Side-chain preferences of an antibody Fv against a DUF3574 domain-containing protein

A surface that mixes hydrophobic and charged groups poses a double problem: a binder must cover the nonpolar side chains while leaving polar ones either hydrated or paired. The site considered here, on a DUF3574 domain-containing protein, is such a surface. Its helices present leucine, valine and phenylalanine among glutamines and arginines, and its loops carry charges of both signs. Every structure and binding outcome below is a prediction from a modelled interface, not a measurement.

The target sequence is: MGNAMQQTQPWFGLSRPDGPSISTQQWRHFVDQVITPVFPNGLSIVEAKGQWLGNNGERLSENSRGLLLIYPASKEKSQAIDLIRTRYRQLFAQEAVMRIDRPVCVAF

The starting antibody Fv is: VH: QVQLVQSGAEVKKPGSSVKVSCKASGGDYVDVGVSWVRQAPGQGLEWMGGIVTVLDKTNYAQKFQGRVTITADESTSTAYMELSSLRSEDTAVYYCARRFLPKGSPIIKYVWGQGTMVTVSS VL: QSVLTQPPSVSGAPGQRVTISCTGGNSNIDDSNWVHWYQQLPGAAPKLLIYGNKKRPSGVPDRFSGSQSGTSASLAITGLQADDEADYYCQSDEDFFEIYFFGGGTQLTVL

Folding the sequences together gives this model.
């Protein structure tokens, strides 16, 4: 039996409509300077590739990065996660950062 | 359209400081970043430093480290560059170059100010 | 010294094509940095011609084009006109850090 917590998974696309893809180095700098200060006790980073069909049936894909954030539910942490999403959108001209939330039970 | 207006020309004595402003107006946008670039007479463009406005994080060229301070005031849409311990070699036109993200657009706009002449003489 | 290397001057006749090169080290021009190009007429502020390697701002004619390959970038001007006589600067940056690297500039003369 574990402690009740919140798990949040924001997902960050690495493509840009008007420029080169967001690089591994740019992603690492964003994590170190924007994300880690909010979650200094730890976080998990997932590399992934998204796929979908375009309006004409063509197969589309984009490299992405996901975070696994686990924390005691708090309004302050949730707002900080939304600020992280906003900063990413502004710095890299992204339309959206998907956010998935679920309650979890965590044992150490 | 976003427009930048810099403060007016200044004549300064050696050893003093100058603070140049760069005010943005026209439209609804997010201020993403500001750089300051100078050009001495007959010379090329020289980057002095910049601020990632959305993070309030500054970076300075090594040549100017310790003499330059770059700040931004979000409430007035104004960026500032202060250069201290002025010398005759600091006589130049000082430009602000800014990046904006207009509200509702995924396209960054790059805008330069008109320049500010700073003359350092006795 | 400039971090990016440009030829000091280039020339061409009206109607011709000229190119201006911009070369840097691996960390100054690569897949993670983008290159911008500026035109500076005498007595004027620099004007953005090309951003993000090859994109043109509104109002810049398509006879100005940019490209990037490896550690080099290039500005091409076709249909050369007398009014193109100016200084041209390349610049690379990392938009996350707001750090600019400039070339030394290229003086274009239209003969």
């Amino acid at each position: 039996m574990g402690n009740a917590m919140q798990q949040t998974q924001p997902w960050f696309g690495l493509s840009r409509p008007d420029g080169p893809s967001i690089s591994t180095q740019q992603w690492r700098h964003f994590v170190d300077q924007v994300i880690t200060p909010v979650f200094p006790n730890g976080l998990s980073i997932v590399e992934a590739k998204g796929q979908w069909l375009g309006n004409n049936g063509e197969r589309l894909s984009e490299n992405s990065r996901g975070l696994l954030l686990i924390y005691p539910a708090s309004k302050e942490k949730s707002q900080a996660i939304d600020l992280i999403r906003t900063r990413y959108r502004q710095l890299f001209a992204q339309e959206a950062v998907m956010r998935i939330d679920r309650p979890v039970c965590v044992a150490f | 359209q976003v427009q930048l207006v810099q403060s007016g020309a200044e004549v300064k004595k050696p050893g003093s400081s100058v603070k140049v402003s760069c005010k943005a107006s026209g439209g609804d946008y997010v201020d993403v970043g500001v750089s300051w670039v100078r050009q001495a007479p007959g010379q090329g463009l020289e980057w002095m430093g910049g601020i990632v406005t959305v993070l309030d994080k500054t970076n300075y060229a090594q040549k100017f480290q310790g003499r330059v301070t770059i700040t931004a005031d979000e409430s007035t849409s104004t960026a500032y560059m202060e250069l201290s311990s002025l010398r005759s070699e600091d006589t130049a036109v000082y430009y602000c170059a800014r990046r904006f993200l207009p509200k509702g657009s995924p396209i960054i706009k790059y805008v330069w100010g008109q320049g500010t002449m700073v003359t350092v003489s006795s | 010294q400039s971090v990016l290397t440009q030829p000091p001057s280039v020339s061409g006749a009206p109607g011709q094509r000229v190119t201006i090169s911009c070369t840097g080290g691996n960390s100054n021009i690569d897949d993670s940095n983008w290159v911008h190009w500026y035109q500076q007429l005498p007595g004027a502020a620099p004007k953005l011609l090309i951003y993000g390697n090859k994109k043109r701002p509104s109002g810049v004619p398509d006879r100005f084009s940019g490209s990037q390959s490896g550690t080099s970038a290039s500005l091409a001007i076709t249909g050369l006109q007398a009014d193109d006589e100016a200084d041209y600067y390349c610049q690379s940056d990392e938009d996350f850090f707001e750090i600019y690297f400039f070339g030394g500039g290229t003086q274009l003369t239209v003969l």

Numbering is sequential along each chain and follows no antibody scheme. Binder residues are labelled heavy or light, and each trial is compared with the template, the best design so far. Initially, heavy Val54 and Leu55 meet the target helices around Leu91, light Phe96 lies against target His29, Phe30, Gln33 and Leu91, and light Trp34 rests on the target loop containing Arg16.

The first trial, heavy L55E, is expected to reduce affinity greatly. The original leucine, in CDR-H2, lies against target Val34, Arg87 and Leu91, whereas the glutamate variant cannot be placed reliably. The arginine might seem to invite an acid, but the cost of dehydrating a carboxylate beside valine and leucine probably outweighs that attraction.

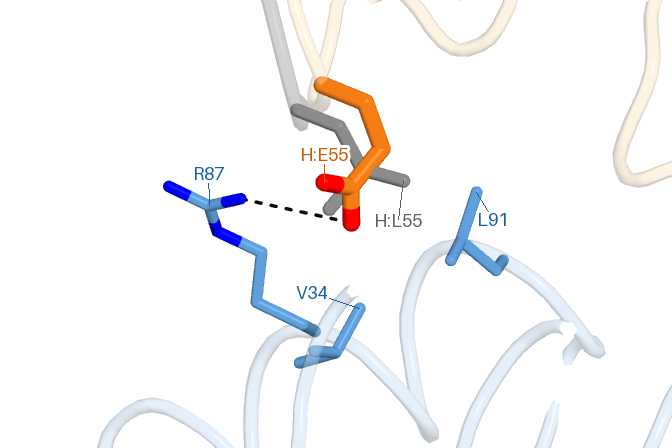
Heavy L55E beside target Val34, Arg87 and Leu91, with the old side chain gray, the new one orange and target residues blue. These views use one predicted model apiece and draw its polar contacts as dashes; a bond that most other predictions lack is treated as absent in the text.

With light F97N, in CDR-L3, predicted binding is essentially unchanged. The phenylalanine rests on target His29, while asparagine only grazes His29 and Gln33, and neighbouring light Phe96 gains contact with target Phe92. The ring at light 97 appears dispensable, but the mutation offers no advantage and is not retained.

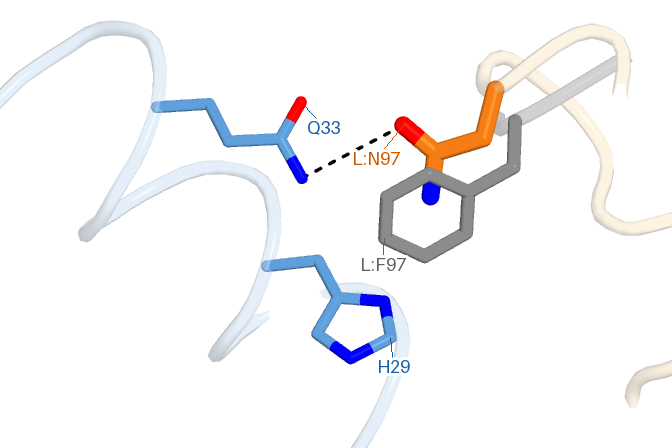
Light F97N with target His29 and Gln33.

Heavy L101Y, in CDR-H3, is expected neither to help nor to hurt. Contact shifts from target Gln90 with leucine to Ala93 with tyrosine. Elsewhere, light Phe96 reaches target Phe92 and heavy Lys57 leaves target Gln33. These exchanges may cancel, and the template stands.

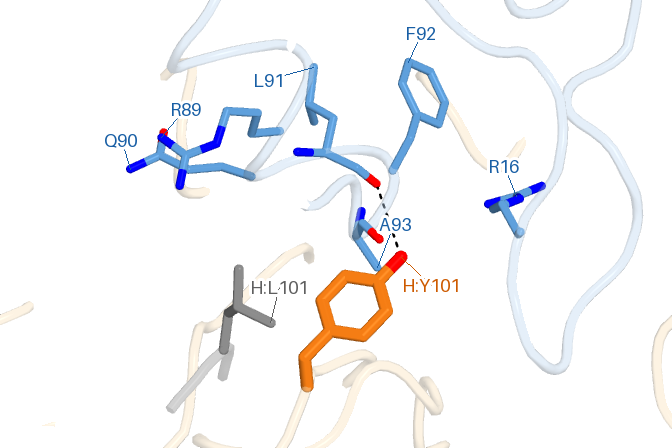
Heavy L101Y near target Gln90, Leu91, Phe92 and Ala93.

Heavy V52I leaves predicted affinity about level. Both side chains at this CDR-H2 position merely brush target Leu91, so the extra carbon apparently buries little surface. Light Phe96 again picks up target Phe92, without evident benefit, and valine stays.

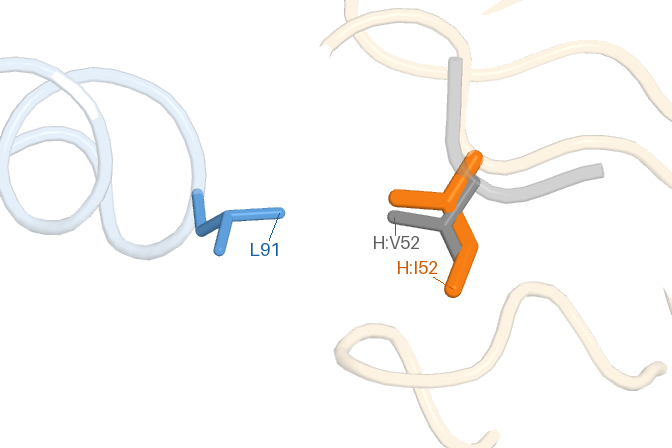
Heavy V52I next to target Leu91.

After heavy L55Y, the modelled interface holds steady. Tyrosine preserves the leucine's contacts with target Val34, Arg87 and Leu91 and adds Gln33, which heavy Lys57 gives up. Heavy Val54 meanwhile trades target Leu91 for Arg87. The position seems to accommodate a larger side chain with ample nonpolar surface, although the template keeps leucine.

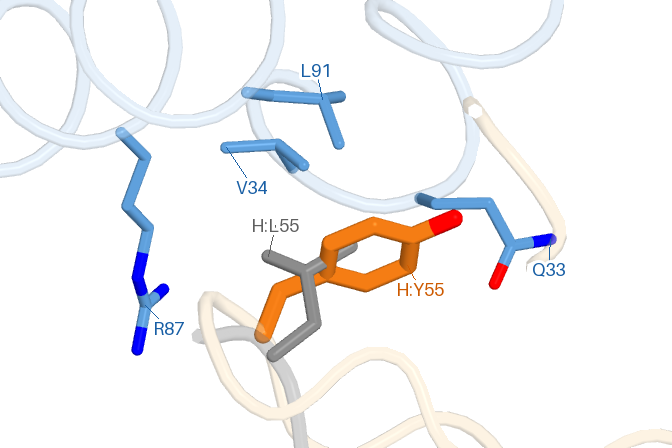
Heavy L55Y among target Gln33, Val34, Arg87 and Leu91.

Heavy L55D makes predicted affinity fall steeply. In place of the leucine's fit against target Val34, Arg87 and Leu91, the model finds no dependable bound arrangement. Together with the glutamate and tyrosine results, this suggests that the patch tolerates added bulk far better than negative charge.

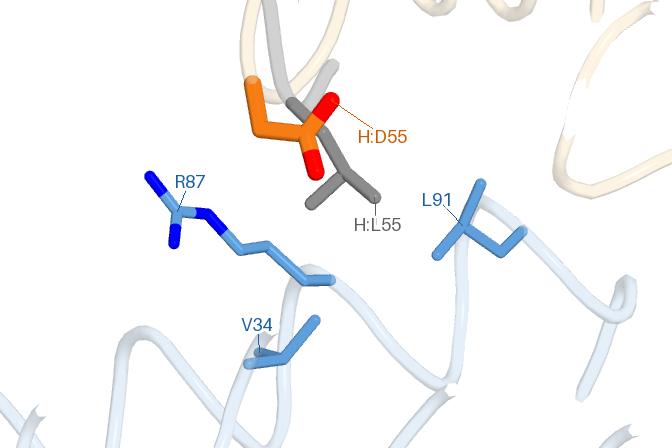
Heavy L55D laid onto the template's pose, with target Val34, Arg87 and Leu91.

For light D95L, in CDR-L3, predicted binding is much the same. Aspartate forms a salt bridge with target Arg16 and a hydrogen bond to Gln26, and leucine replaces these with packing against Phe92. The backbone of light Ser32 now bonds to target Gln26, while heavy Lys57 loses target Gln33. The new interactions plausibly offset those lost, and aspartate is kept.

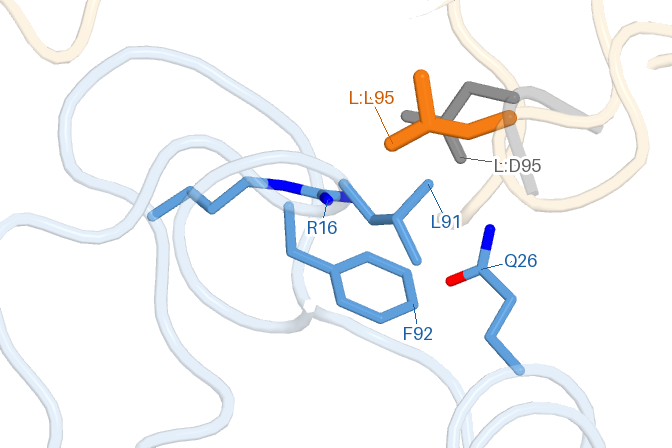
Light D95L with target Arg16, Gln26, Leu91 and Phe92.

Light S32W, in CDR-L1, is expected to hurt. Serine makes only glancing contact with target Ser23 and Gln26, and the tryptophan variant has no trustworthy placement. The indole may be too large for this position, though there are no reliable contacts to confirm it.

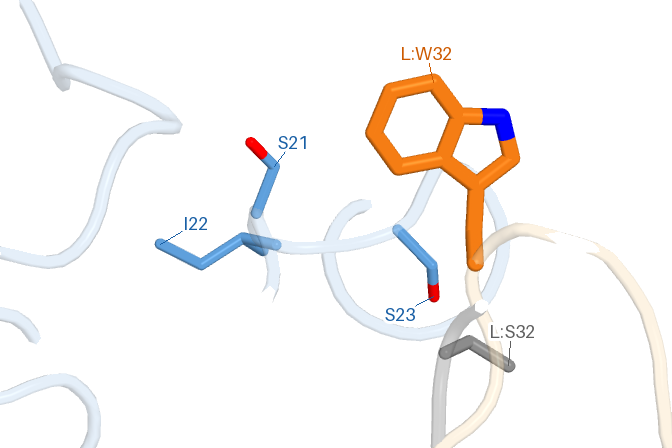
Light S32W alongside target Ser21, Ile22 and Ser23.

Heavy I108N, in CDR-H3, is expected to enhance affinity, and this variant becomes the template. Isoleucine sits against target Ala93, which asparagine scarcely reaches. The gains lie elsewhere: heavy Arg99 hydrogen-bonds to the backbone of target Leu91, heavy Pro106 meets target Glu95, and the light Ser32 backbone bonds to target Gln26. The benefit thus appears indirect, perhaps because removing a branched side chain lets the surrounding loops settle differently.

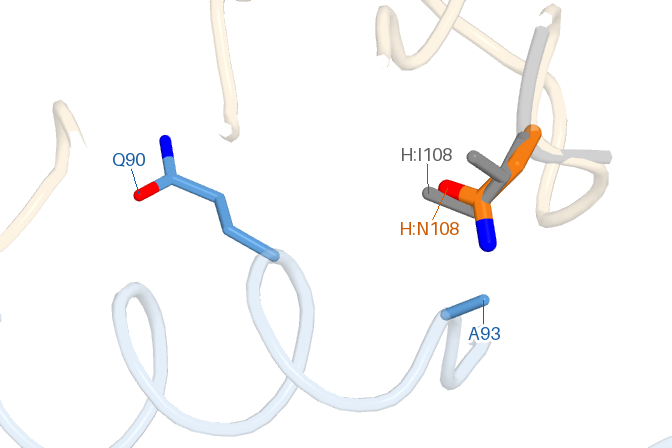
Heavy I108N near target Gln90 and Ala93.

When heavy V54Q is introduced, the modelled interface deteriorates severely. In the current template, this CDR-H2 valine nestles against target Arg87, Gln90 and Leu91, and its backbone hydrogen-bonds to Arg87. The glutamine variant yields no convincing complex. A long, polar side chain is probably a poor substitute for compact hydrophobic packing against this helix.

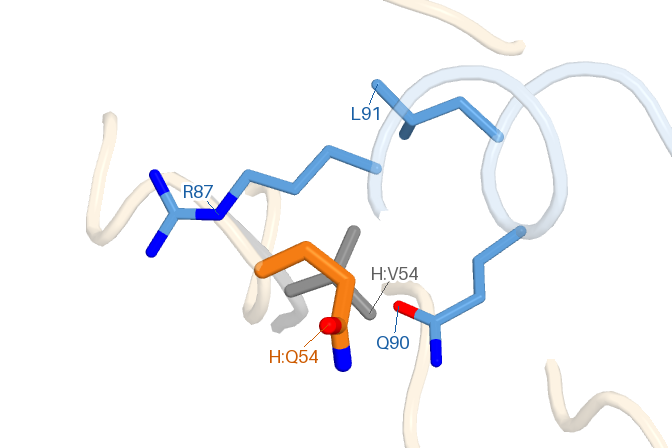
Heavy V54Q beside target Arg87, Gln90 and Leu91.

With heavy L101R, predicted binding is reduced. Leucine now touches both target Gln90 and Ala93, and arginine keeps these contacts while adding a hydrogen bond to the Gln90 backbone. However, the bonds from heavy Val54 to target Arg87 and from heavy Arg99 to target Leu91 disappear, as does the contact of heavy Pro106 with target Glu95. The local gain seems to cost more in the surrounding network.

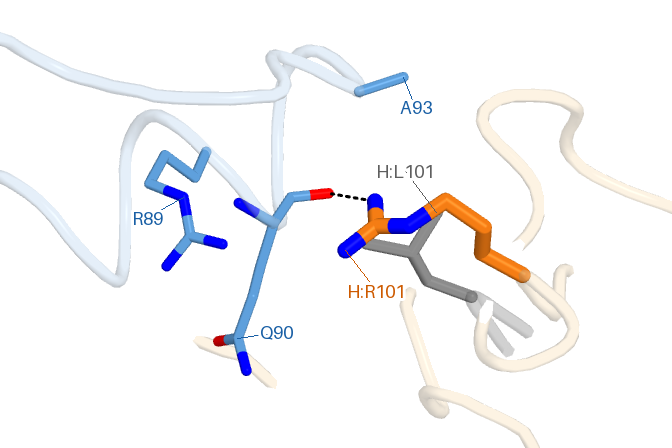
Heavy L101R with target Arg89, Gln90 and Ala93.

Following light S32G, predicted affinity rises sharply, and the mutation joins heavy I108N in the template. The serine backbone bonds to target Gln26, whereas the glycine backbone bonds to both Gln26 and Arg16. Light Phe96 also gains target Val34, although heavy Pro106 loses target Pro17. Having no side chain, glycine may let the main chain approach the target more closely or adopt a conformation unfavourable for serine.

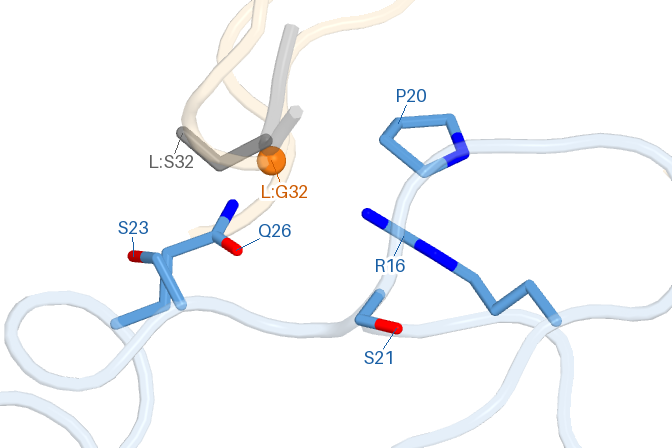
Light S32G among target Arg16, Pro20, Ser21, Ser23 and Gln26.

Light G32W is expected to reduce affinity substantially. Tryptophan lies against target Ser23, but the glycine's backbone bonds to Arg16 and Gln26 are gone. Light Asp95 gains a hydrogen bond to target Gln26 and loses contact with Phe92. As the earlier tryptophan trial also suggests, bulk here probably obstructs a useful backbone approach.

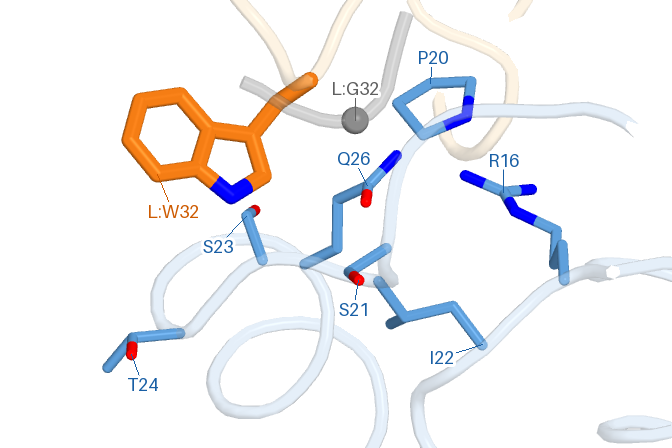
Light G32W near target Arg16, Ser21, Ser23 and Gln26.

With heavy L55P, predicted affinity falls far below that of the template. The leucine covers target Val34, Arg87 and Leu91, while the proline variant cannot be positioned with confidence. Proline is nonpolar, but it has little reach, restricts the backbone and lacks an amide hydrogen, so hydrophobicity alone appears insufficient here.

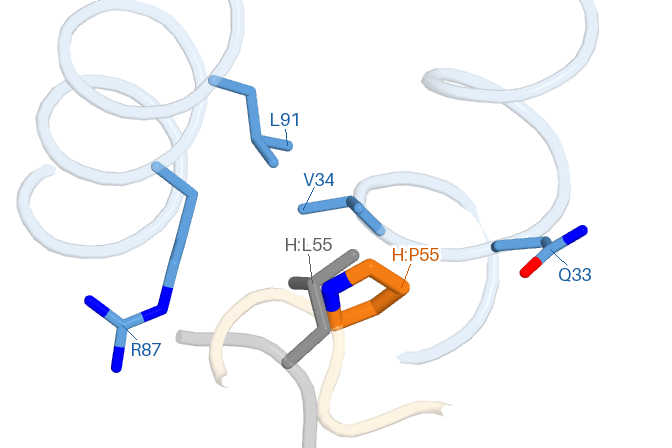
Heavy L55P laid onto the template's pose, with target Gln33, Val34, Arg87 and Leu91.

The best design overall is heavy I108N + light S32G. Its predicted binding is greatly improved over that of the starting Fv, although its interface is modelled with only moderate confidence.

Its sequence is: VH: QVQLVQSGAEVKKPGSSVKVSCKASGGDYVDVGVSWVRQAPGQGLEWMGGIVTVLDKTNYAQKFQGRVTITADESTSTAYMELSSLRSEDTAVYYCARRFLPKGSPINKYVWGQGTMVTVSS VL: QSVLTQPPSVSGAPGQRVTISCTGGNSNIDDGNWVHWYQQLPGAAPKLLIYGNKKRPSGVPDRFSGSQSGTSASLAITGLQADDEADYYCQSDEDFFEIYFFGGGTQLTVL

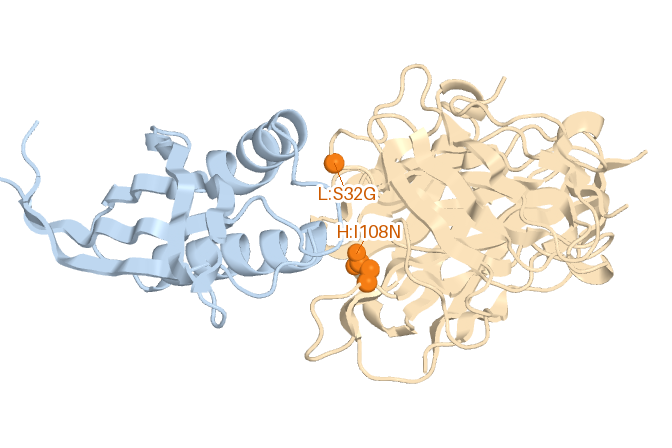
The whole final complex, with the target pale blue, the binder pale orange and the mutated positions, heavy I108N + light S32G, as orange spheres.

For this target, the predictions favour hydrophobic packing on the helices, bordered by polar contacts that often involve backbone atoms. Heavy 54 suits a compact nonpolar residue such as valine, and heavy 55 suits leucine or tyrosine. Light Phe96 spans target His29, Phe30, Gln33, Val34, Leu91 and Phe92, light Trp34 covers the target's Arg16 loop, and light Lys55 pairs with target Asp18, although no trial tests these three binder residues. Glycine is favoured at light 32, where the backbone engages target Arg16 and Gln26. Asparagine is preferred to isoleucine at heavy 108, apparently because it helps heavy Arg99 and Pro106 reach the target.

The predictions disfavour acids or proline at heavy 55, glutamine at heavy 54, arginine at heavy 101 and tryptophan at light 32, while heavy 52, light 95 and light 97 accept the substitutions tried without gain. Overall, they favour preserving the nonpolar contacts around target Leu91 and choosing nearby side chains that leave room for backbone hydrogen bonds.